Client: The target is a Bacteroidota nucleotidyltransferase domain-containing protein: MSFGLPESLTEKITSILQNHSEVEEALIYGSRAKGNYREGSDIDMVLKGEQLNETIRNQIFWEIDELNSPYTLDLSIYHQITSQELIQHIDRVGKSLYSPNKQADRI

The starting antibody Fv, numbered sequentially along its heavy (HC) and light (LC) chains, is: VH: EVQLVQSGAEVKKPGESLKISCKGSGYTPTIKQIGWVRQMPGKGLEWMGDINLKQSITTYSEKFKVQVTISADKSISTAYLQWSSLKASDTAMYYCARLNPHTILDPEEFKDYWGQGTLVTVSS VL: DIVMTQTPLSLSVTPGQPASISCRSSQSLLNSNGNTYLHWYLQKPGQSPQLLIYKASNRASGVPDRFSGSGSGTDFTLKISRVEAEDVGVYYCSQGHRFPLTFGQGTKVEIK

Backbone model:
């Protein structure tokens, strides 16, 4: 169980992300990354990738939402974030959920 | 039962602003996205954009991206389509709809998810 | 953008006879979740569009069983086993696989 989420859910999210080559990395931040989450805490996720845009983000959001999990997803694109406080938080506490190049290197 | 109820017909002049509405009723929490569709007189259906009602995240067709604003009021399950400056070429029927049915957990949710349409007439 | 191409664009049918409408997409509509996001709508004269078939082959609630959808990947068919007077209107296929959502051109069905 990663980030206080069922492994079946994180595997489904990873499978969805794999079909979007524009996603170079997906990070969890916020309480689930810090470990101080509650059962009702949002999934705070940020996507990294130079080719990402709002259409691709909305496509991924919709595909994850189709899983009908009880969790609320907050999905953003790293290079579109304008809040320096949020950027610094993500840089400090963000933990990788999905990193296809790094996972491929391990095998 | 799920229904999408749109605001009434509008007669406007070029240059005027307009905001039309689409309100969900019944199983409103189960409708996560509302799309806007234009149908020009005698023509087919054109998707303009969608909005996620919970997150207020919009996706626009490139054709309409700078011409309209799609928004929502989460507290009343209402989506909006708005023009800052209407043109005669905006004369059309405008529908709101759920155009991409999600996983359906209740067979009664297979009902039609289109609004009744809002006729917008823009004439000089 | 995924282009949806319907054939024919117009169809004149003797009552009680079958009708078939083809829809072809420029890309596969099979999503990674296993669903095929191809939908069929009917717009009767003077009415809003209404859902007939969702996810390629599933009839929407209240749709008569004379309507059936089939196909996969890029090639899809709507069949009406016996056309009735109430079936007149314009039929549209649409894809919900990728933004921007797109429609076919429409097929006008008339009774001759």
């Amino acid at each position: 169980m990663s980030f206080g989420l069922p492994e079946s859910l994180t595997e489904k999210i990873t499978s969805i992300l794999q079909n979007h080559s524009e996603v170079e990395e997906a990070l969890i931040y916020g309480s689930r990354a810090k470990g101080n989450y509650r059962e009702g805490s949002d999934i705070d996720m940020v996507l990294k990738g130079e080719q990402l845009n709002e259409t691709i983000r909305n496509q991924i959001f919709w595909e994850i939402d189709e899983l009908n999990s009880p969790y609320t997803l907050d999905l953003s694109i790293y290079h579109q974030i304008t809040s320096q406080e949020l950027i610094q938080h993500i840089d400090r506490v963000g933990k990788s959920l999905y990193s296809p190049n790094k996972q491929a290197d391990r095998i | 039962e799920v229904q999408l109820v749109q605001s009434g017909a509008e007669v406007k002049k070029p240059g005027e602003s307009l905001k039309i509405s689409c309100k969900g009723s019944g199983y409103t929490p189960t409708i996560k996205q509302i799309g806007w569709v234009r149908q020009m007189p005698g023509k087919g259906l054109e998707w303009m954009g969608d909005i996620n009602l919970k997150q207020s995240i919009t996706t626009y067709s490139e054709k309409f991206k700078v011409q309209v604003t799609i928004s929502a009021d989460k507290s009343i399950s209402t989506a909006y389509l708005q023009w800052s400056s209407l043109k005669a070429s905006d004369t059309a029927m405008y529908y709101c709809a759920r155009l991409n049915p999600h996983t359906i957990l209740d067979p009664e949710e297979f009902k039609d998810y289109w609004g009744q349409g809002t006729l917008v007439t823009v004439s000089s | 953008d995924i282009v949806m191409t319907q054939t024919p664009l117009s169809l004149s049918v003797t009552p009680g006879q079958p009708a078939s409408i083809s829809c072809r997409s420029s890309q596969s509509l099979l999503n990674s979740n296993g669903n095929t996001y191809l939908h069929w709508y009917l717009q009767k004269p003077g009415q809003s569009p209404q859902l007939l078939i969702y996810k390629a082959s599933n009839r929407a609630s209240g749709v008569p069983d004379r309507f059936s959808g089939s196909g996969s990947g890029t090639d899809f068919t709507l069949k009406i086993s016996r056309v009735e007077a109430e079936d007149v209107g314009v039929y549209y296929c649409s894809q919900g696989h990728r933004f921007p959502l797109t429609f076919g051109q429409g097929t006008k069905v008339e009774i001759k």

Consultant: All structures and binding outcomes here are computed predictions, not measurements.

Client: The first round makes HC N100D in CDR-H3 and LC R98H in CDR-L3. The asparagine rests against target W62, and the arginine grazes target Q59. Is binding preserved?

Consultant: No, predicted binding is greatly reduced, so the start stays. The variant cannot be placed reliably, leaving the cause unclear.

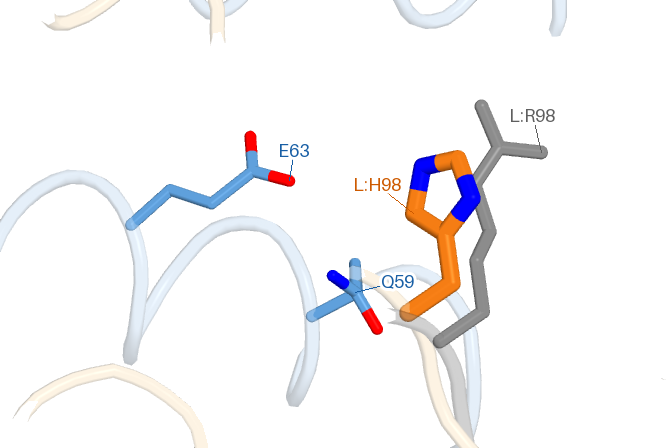
LC R98H near target Q59 and E63, with the old side chain gray, the new orange and target residues blue. These views use one predicted model apiece and draw its polar contacts as dashes; the discussion ignores those that don't recur across predictions.

Client: In CDR-H3, HC H102 touches target W62 and E66, while HC I104 has no steady contact. Do HC H102F and I104L loosen the hold?

Consultant: No, the modelled hold becomes much firmer, making this the best design so far. The pose shifts: the phenylalanine lies against target Q59, W62 and E63, and the leucine reaches target L67. Nonpolar packing probably suits this helix, though several other contacts also rearrange.

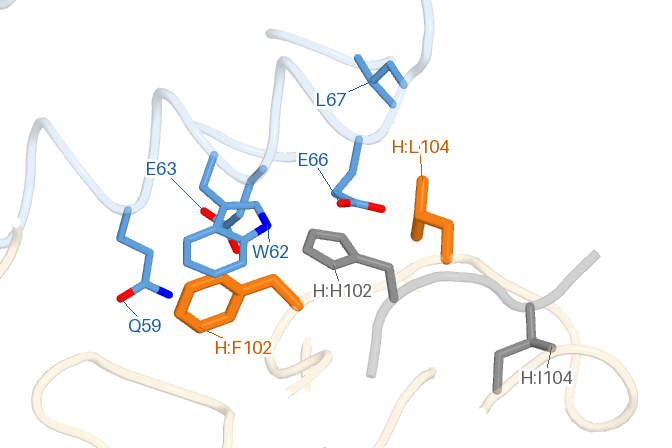
HC H102F and I104L near target Q59, W62, E63 and L67, with the old binder overlaid on the new pose.

Client: In CDR-H2, HC Q55 touches target F61, and the HC T58 backbone hydrogen-bonds to target N58. Which way do HC Q55F and T58I shift affinity?

Consultant: Upward; predicted affinity rises, and both carry forward. The phenylalanine meets target F61 and D65, while the backbone bond persists. Pairing aromatic rings may help, though neither substitution is tested alone.

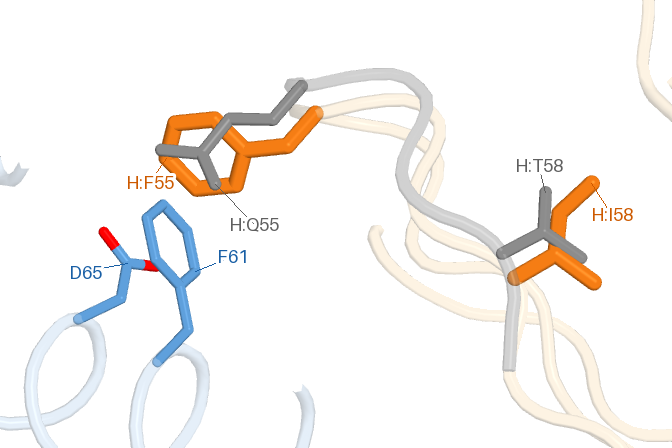
HC Q55F and T58I near target F61 and D65.

Client: Suppose we swap in HC T103A and LC F99T. The CDR-H3 threonine brushes target E66; the CDR-L3 phenylalanine covers target T55, Q59 and W62. Is that an upgrade?

Consultant: No, a large predicted downgrade, with no dependable pose. Threonine may be too small and polar to cover target W62.

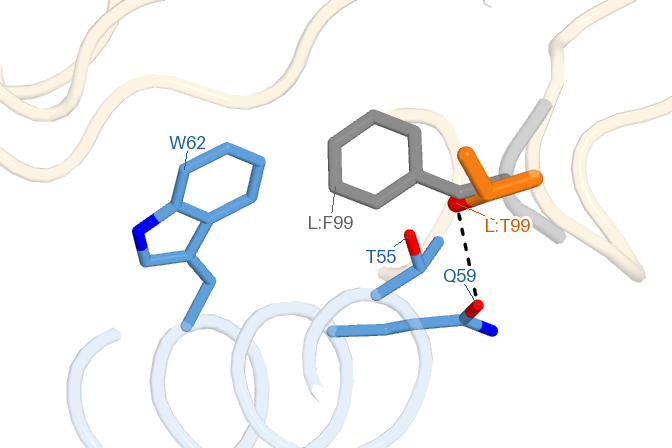
LC F99T near target T55, Q59 and W62.

Client: HC Q33, in CDR-H1, touches target W62, and HC L104 touches target L67. Is binding preserved with HC Q33I and L104Y?

Consultant: No, computed binding falls sharply. Both positions keep their partners, so the contacts don't explain it.

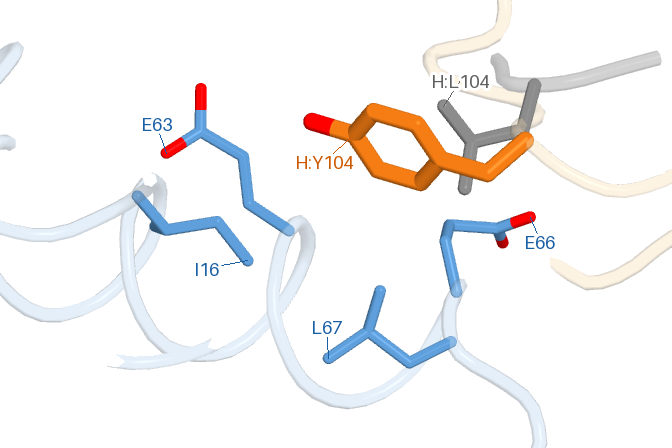
HC L104Y near target I16, E63, E66 and L67.

Client: HC I57, in CDR-H2, lies against target N58 and F61; LC N31, in CDR-L1, hydrogen-bonds to target N19. Do HC I57T and LC N31L weaken the hold?

Consultant: Yes, the predicted hold is far weaker, and the placement is uncertain. Threonine offers less nonpolar surface and leucine's side chain cannot hydrogen-bond, so either could be responsible.

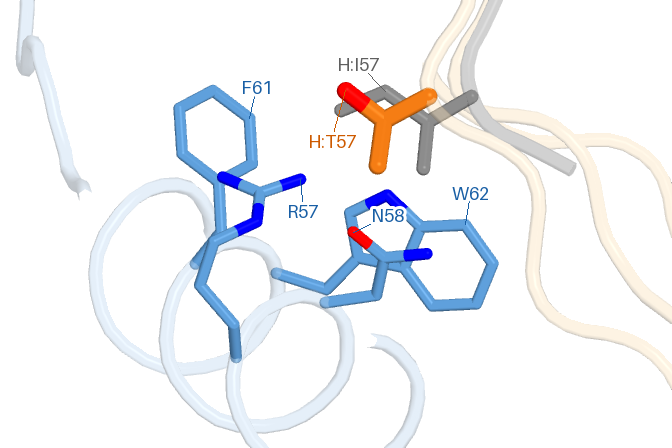
HC I57T near target N58, F61 and W62.

Client: HC F55 contacts target F61 and D65, while LC S32, in CDR-L1, hydrogen-bonds to target S15 and N19. Where do HC F55K and LC S32I move affinity?

Consultant: Downward; expected affinity drops steeply. The lysine touches only target F61. The isoleucine leans on target Q18 and N19 and keeps a backbone bond. Losing the ring or the serine hydroxyl may outweigh contacts gained elsewhere.

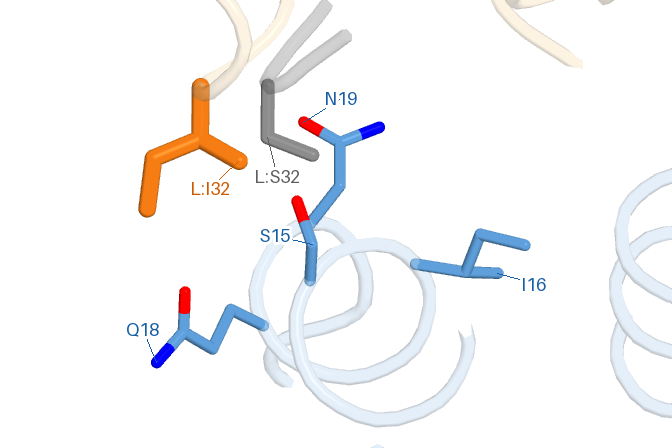
LC S32I near target S15, Q18 and N19.

Client: HC F102L replaces the ring on target Q59, W62 and E63, and LC F99S the one on target T55, Q59 and W62. Would that be an upgrade?

Consultant: No, a severe downgrade in the prediction, without a trustworthy pose. Removing both rings probably strips too much packing from the helix.

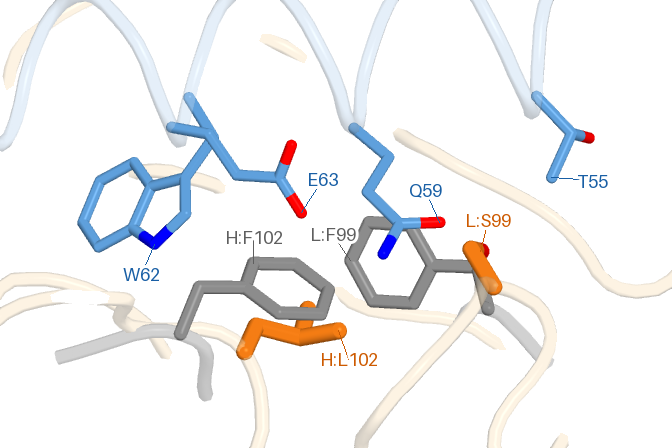
LC F99S and HC F102L near target T55, Q59, W62 and E63.

Client: HC P107, in CDR-H3, has no steady contact, and LC F99 still covers target T55, Q59 and W62. Is binding preserved with HC P107D and LC F99L?

Consultant: Preserved and improved, by prediction, giving a new best design so far. The leucine gives up target T55 but keeps the other two, including a backbone bond to target Q59, so a ring seems unnecessary here. The aspartate makes no lasting contact, while HC K32 gains a salt bridge to target D65 and a hydrogen bond to target N68. The benefit may be indirect and could come from either substitution.

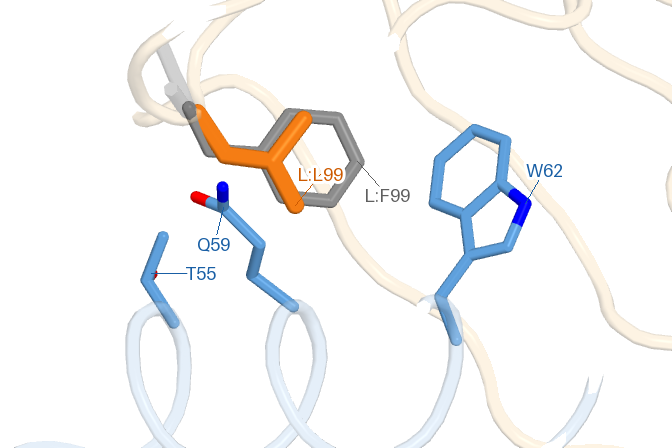
LC F99L near target T55, Q59 and W62.

Client: HC L104 now only skims target L67, while LC L99 sits against target Q59 and W62. Do HC L104M and LC L99Q reduce the hold?

Consultant: Yes, the modelled hold is greatly reduced. The methionine reaches target I16, but the glutamine loses target W62, and HC K32 and N52 lose their bonds to target D65. This again suggests that LC 99 needs a hydrophobic side chain.

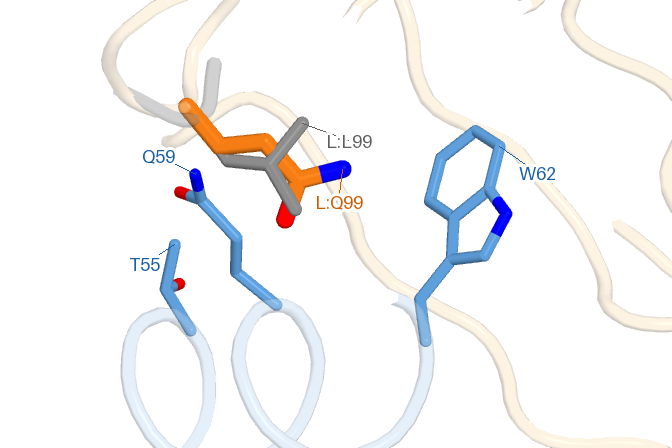
LC L99Q near target T55, Q59 and W62.

Client: HC R98, in CDR-H3, forms a salt bridge with target E66; LC R98 touches target N19 and hydrogen-bonds to its backbone. Which way do HC R98F and LC R98K shift affinity?

Consultant: Downward; predicted affinity drops. The lysine keeps that hydrogen bond and touches target H20, but the phenylalanine finds no stable partner. Losing the charge pair, along with bonds to target D65, is the likely cost.

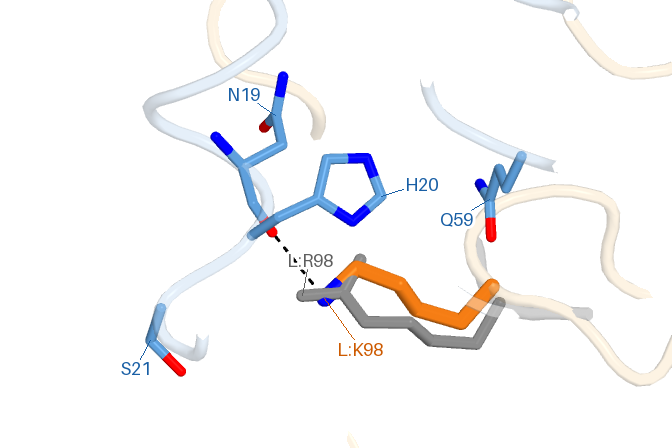
LC R98K near target N19, H20 and Q59.

Client: Suppose we try HC F102L with LC N31T. The phenylalanine spans target Q59, W62 and E63; the asparagine touches and hydrogen-bonds to target N19. An upgrade?

Consultant: No, a large computed downgrade. The leucine misses target W62, and the threonine touches target N19 without bonding. Both may be too short for these sites.

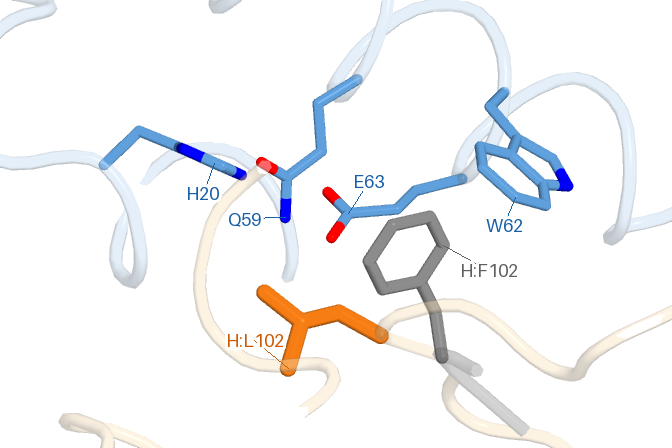
HC F102L near target Q59, W62 and E63.

Client: HC P101, in CDR-H3, rests on target W62; LC S32 touches target Q18 and hydrogen-bonds to target N19. Is binding preserved with HC P101R and LC S32A?

Consultant: No, expected binding is much reduced. The arginine scarcely reaches target W62, the alanine keeps only its backbone bond, and bonds to target D65 disappear. Proline's compact fit or serine's hydroxyl may be what is missing.

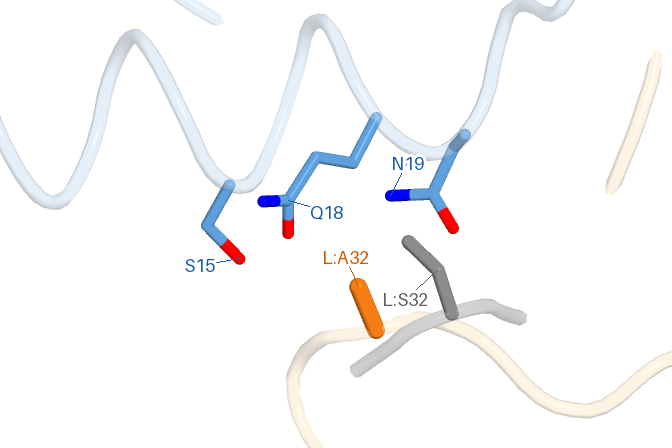
LC S32A near target S15, Q18 and N19.

Client: In CDR-H2, HC F55 now contacts target F61 and T72, and HC T59 touches and hydrogen-bonds to target N58. Do HC F55T and T59H loosen the hold?

Consultant: Yes, the predicted hold is far looser, and no reliable pose emerges. Threonine may cover target F61 poorly, or histidine may crowd target N58.

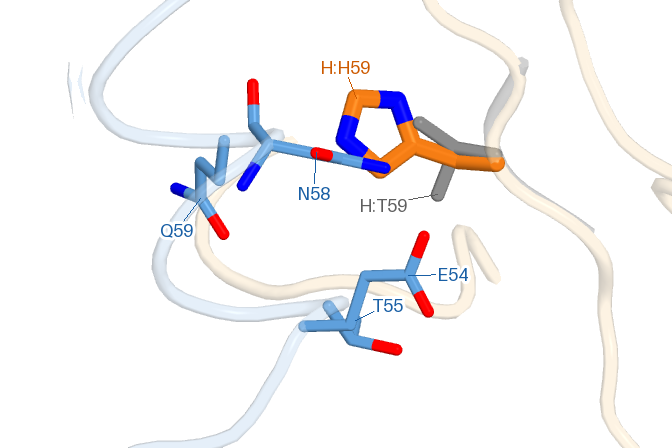
HC T59H near target T55, N58 and Q59, with the variant overlaid on the earlier pose.

Client: HC F102 meets target Q59, W62 and E63, and the backbone of LC H97, in CDR-L3, bonds to target Q59. Where do HC F102W and LC H97G take affinity?

Consultant: Downward; modelled affinity falls sharply. Those contacts all survive, so they don't explain it. Tryptophan's bulk or glycine's flexibility might be unfavorable.

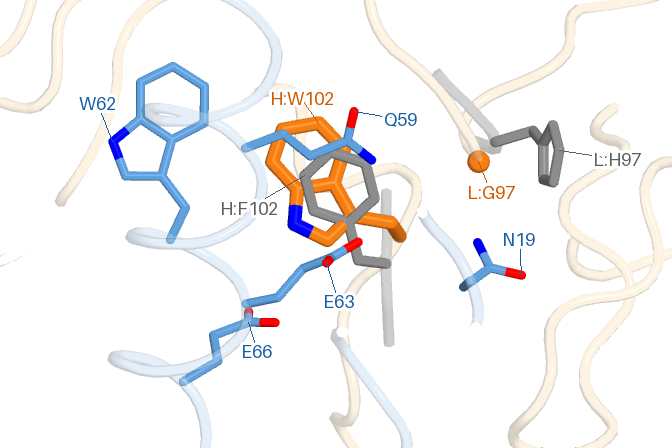
HC F102W and LC H97G near target Q59, W62 and E63.

Client: Suppose we combine HC R98F with LC L99N. The arginine pairs with target E66, and the leucine lies against target Q59 and W62. Is that an upgrade?

Consultant: No, a major predicted downgrade, with no convincing placement. It probably sacrifices both the salt bridge and hydrophobic packing.

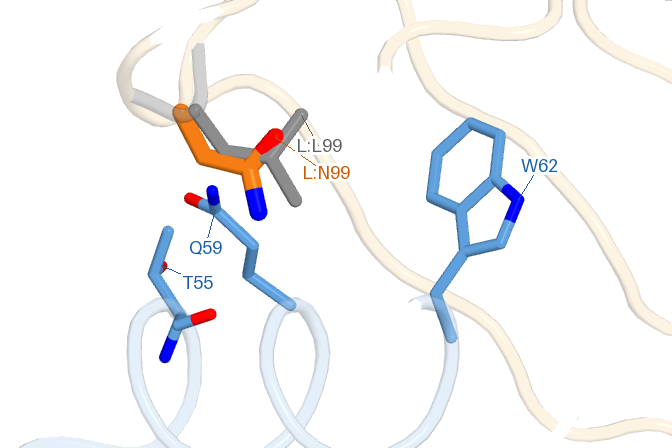
LC L99N near target T55, Q59 and W62, with the variant overlaid on the earlier pose.

Client: Which design ranks highest overall?

Consultant: The one from round nine, with HC Q55F, T58I, H102F, I104L and P107D, plus LC F99L. It is predicted to bind far better than the start, with a confidently modelled interface: VH: EVQLVQSGAEVKKPGESLKISCKGSGYTPTIKQIGWVRQMPGKGLEWMGDINLKFSIITYSEKFKVQVTISADKSISTAYLQWSSLKASDTAMYYCARLNPFTLLDDEEFKDYWGQGTLVTVSS VL: DIVMTQTPLSLSVTPGQPASISCRSSQSLLNSNGNTYLHWYLQKPGQSPQLLIYKASNRASGVPDRFSGSGSGTDFTLKISRVEAEDVGVYYCSQGHRLPLTFGQGTKVEIK

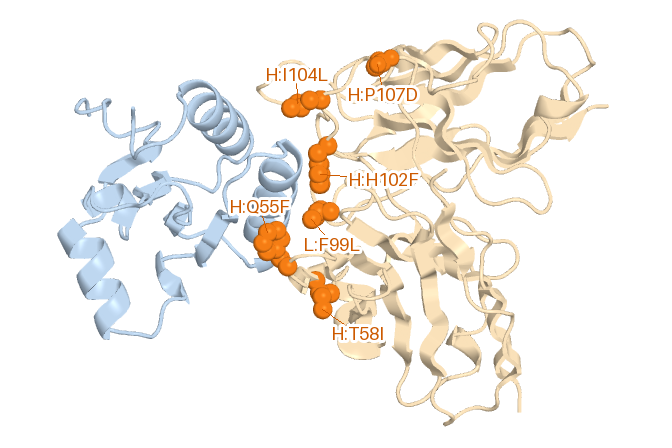
The final complex, with the target pale blue, the binder pale orange and side chains that differ from the start as orange spheres.

Client: What does this target want from a binder?

Consultant: The predictions favor nonpolar cover for the helix bearing target Q59, F61 and W62: phenylalanine at HC 55 and 102, isoleucine at HC 57, proline at HC 101 and leucine at LC 99. Around that core, they favor positive charges at HC K32 and R98 facing target D65 and E66, and small hydrogen-bonding side chains: HC T59 for target N58, and LC N31 and S32 for target N19.

Substitutions come in pairs, so these single-position preferences are inferences. The predictions argue against polar residues at LC 99, giving up either phenylalanine, or removing the surrounding charges and hydrogen bonds.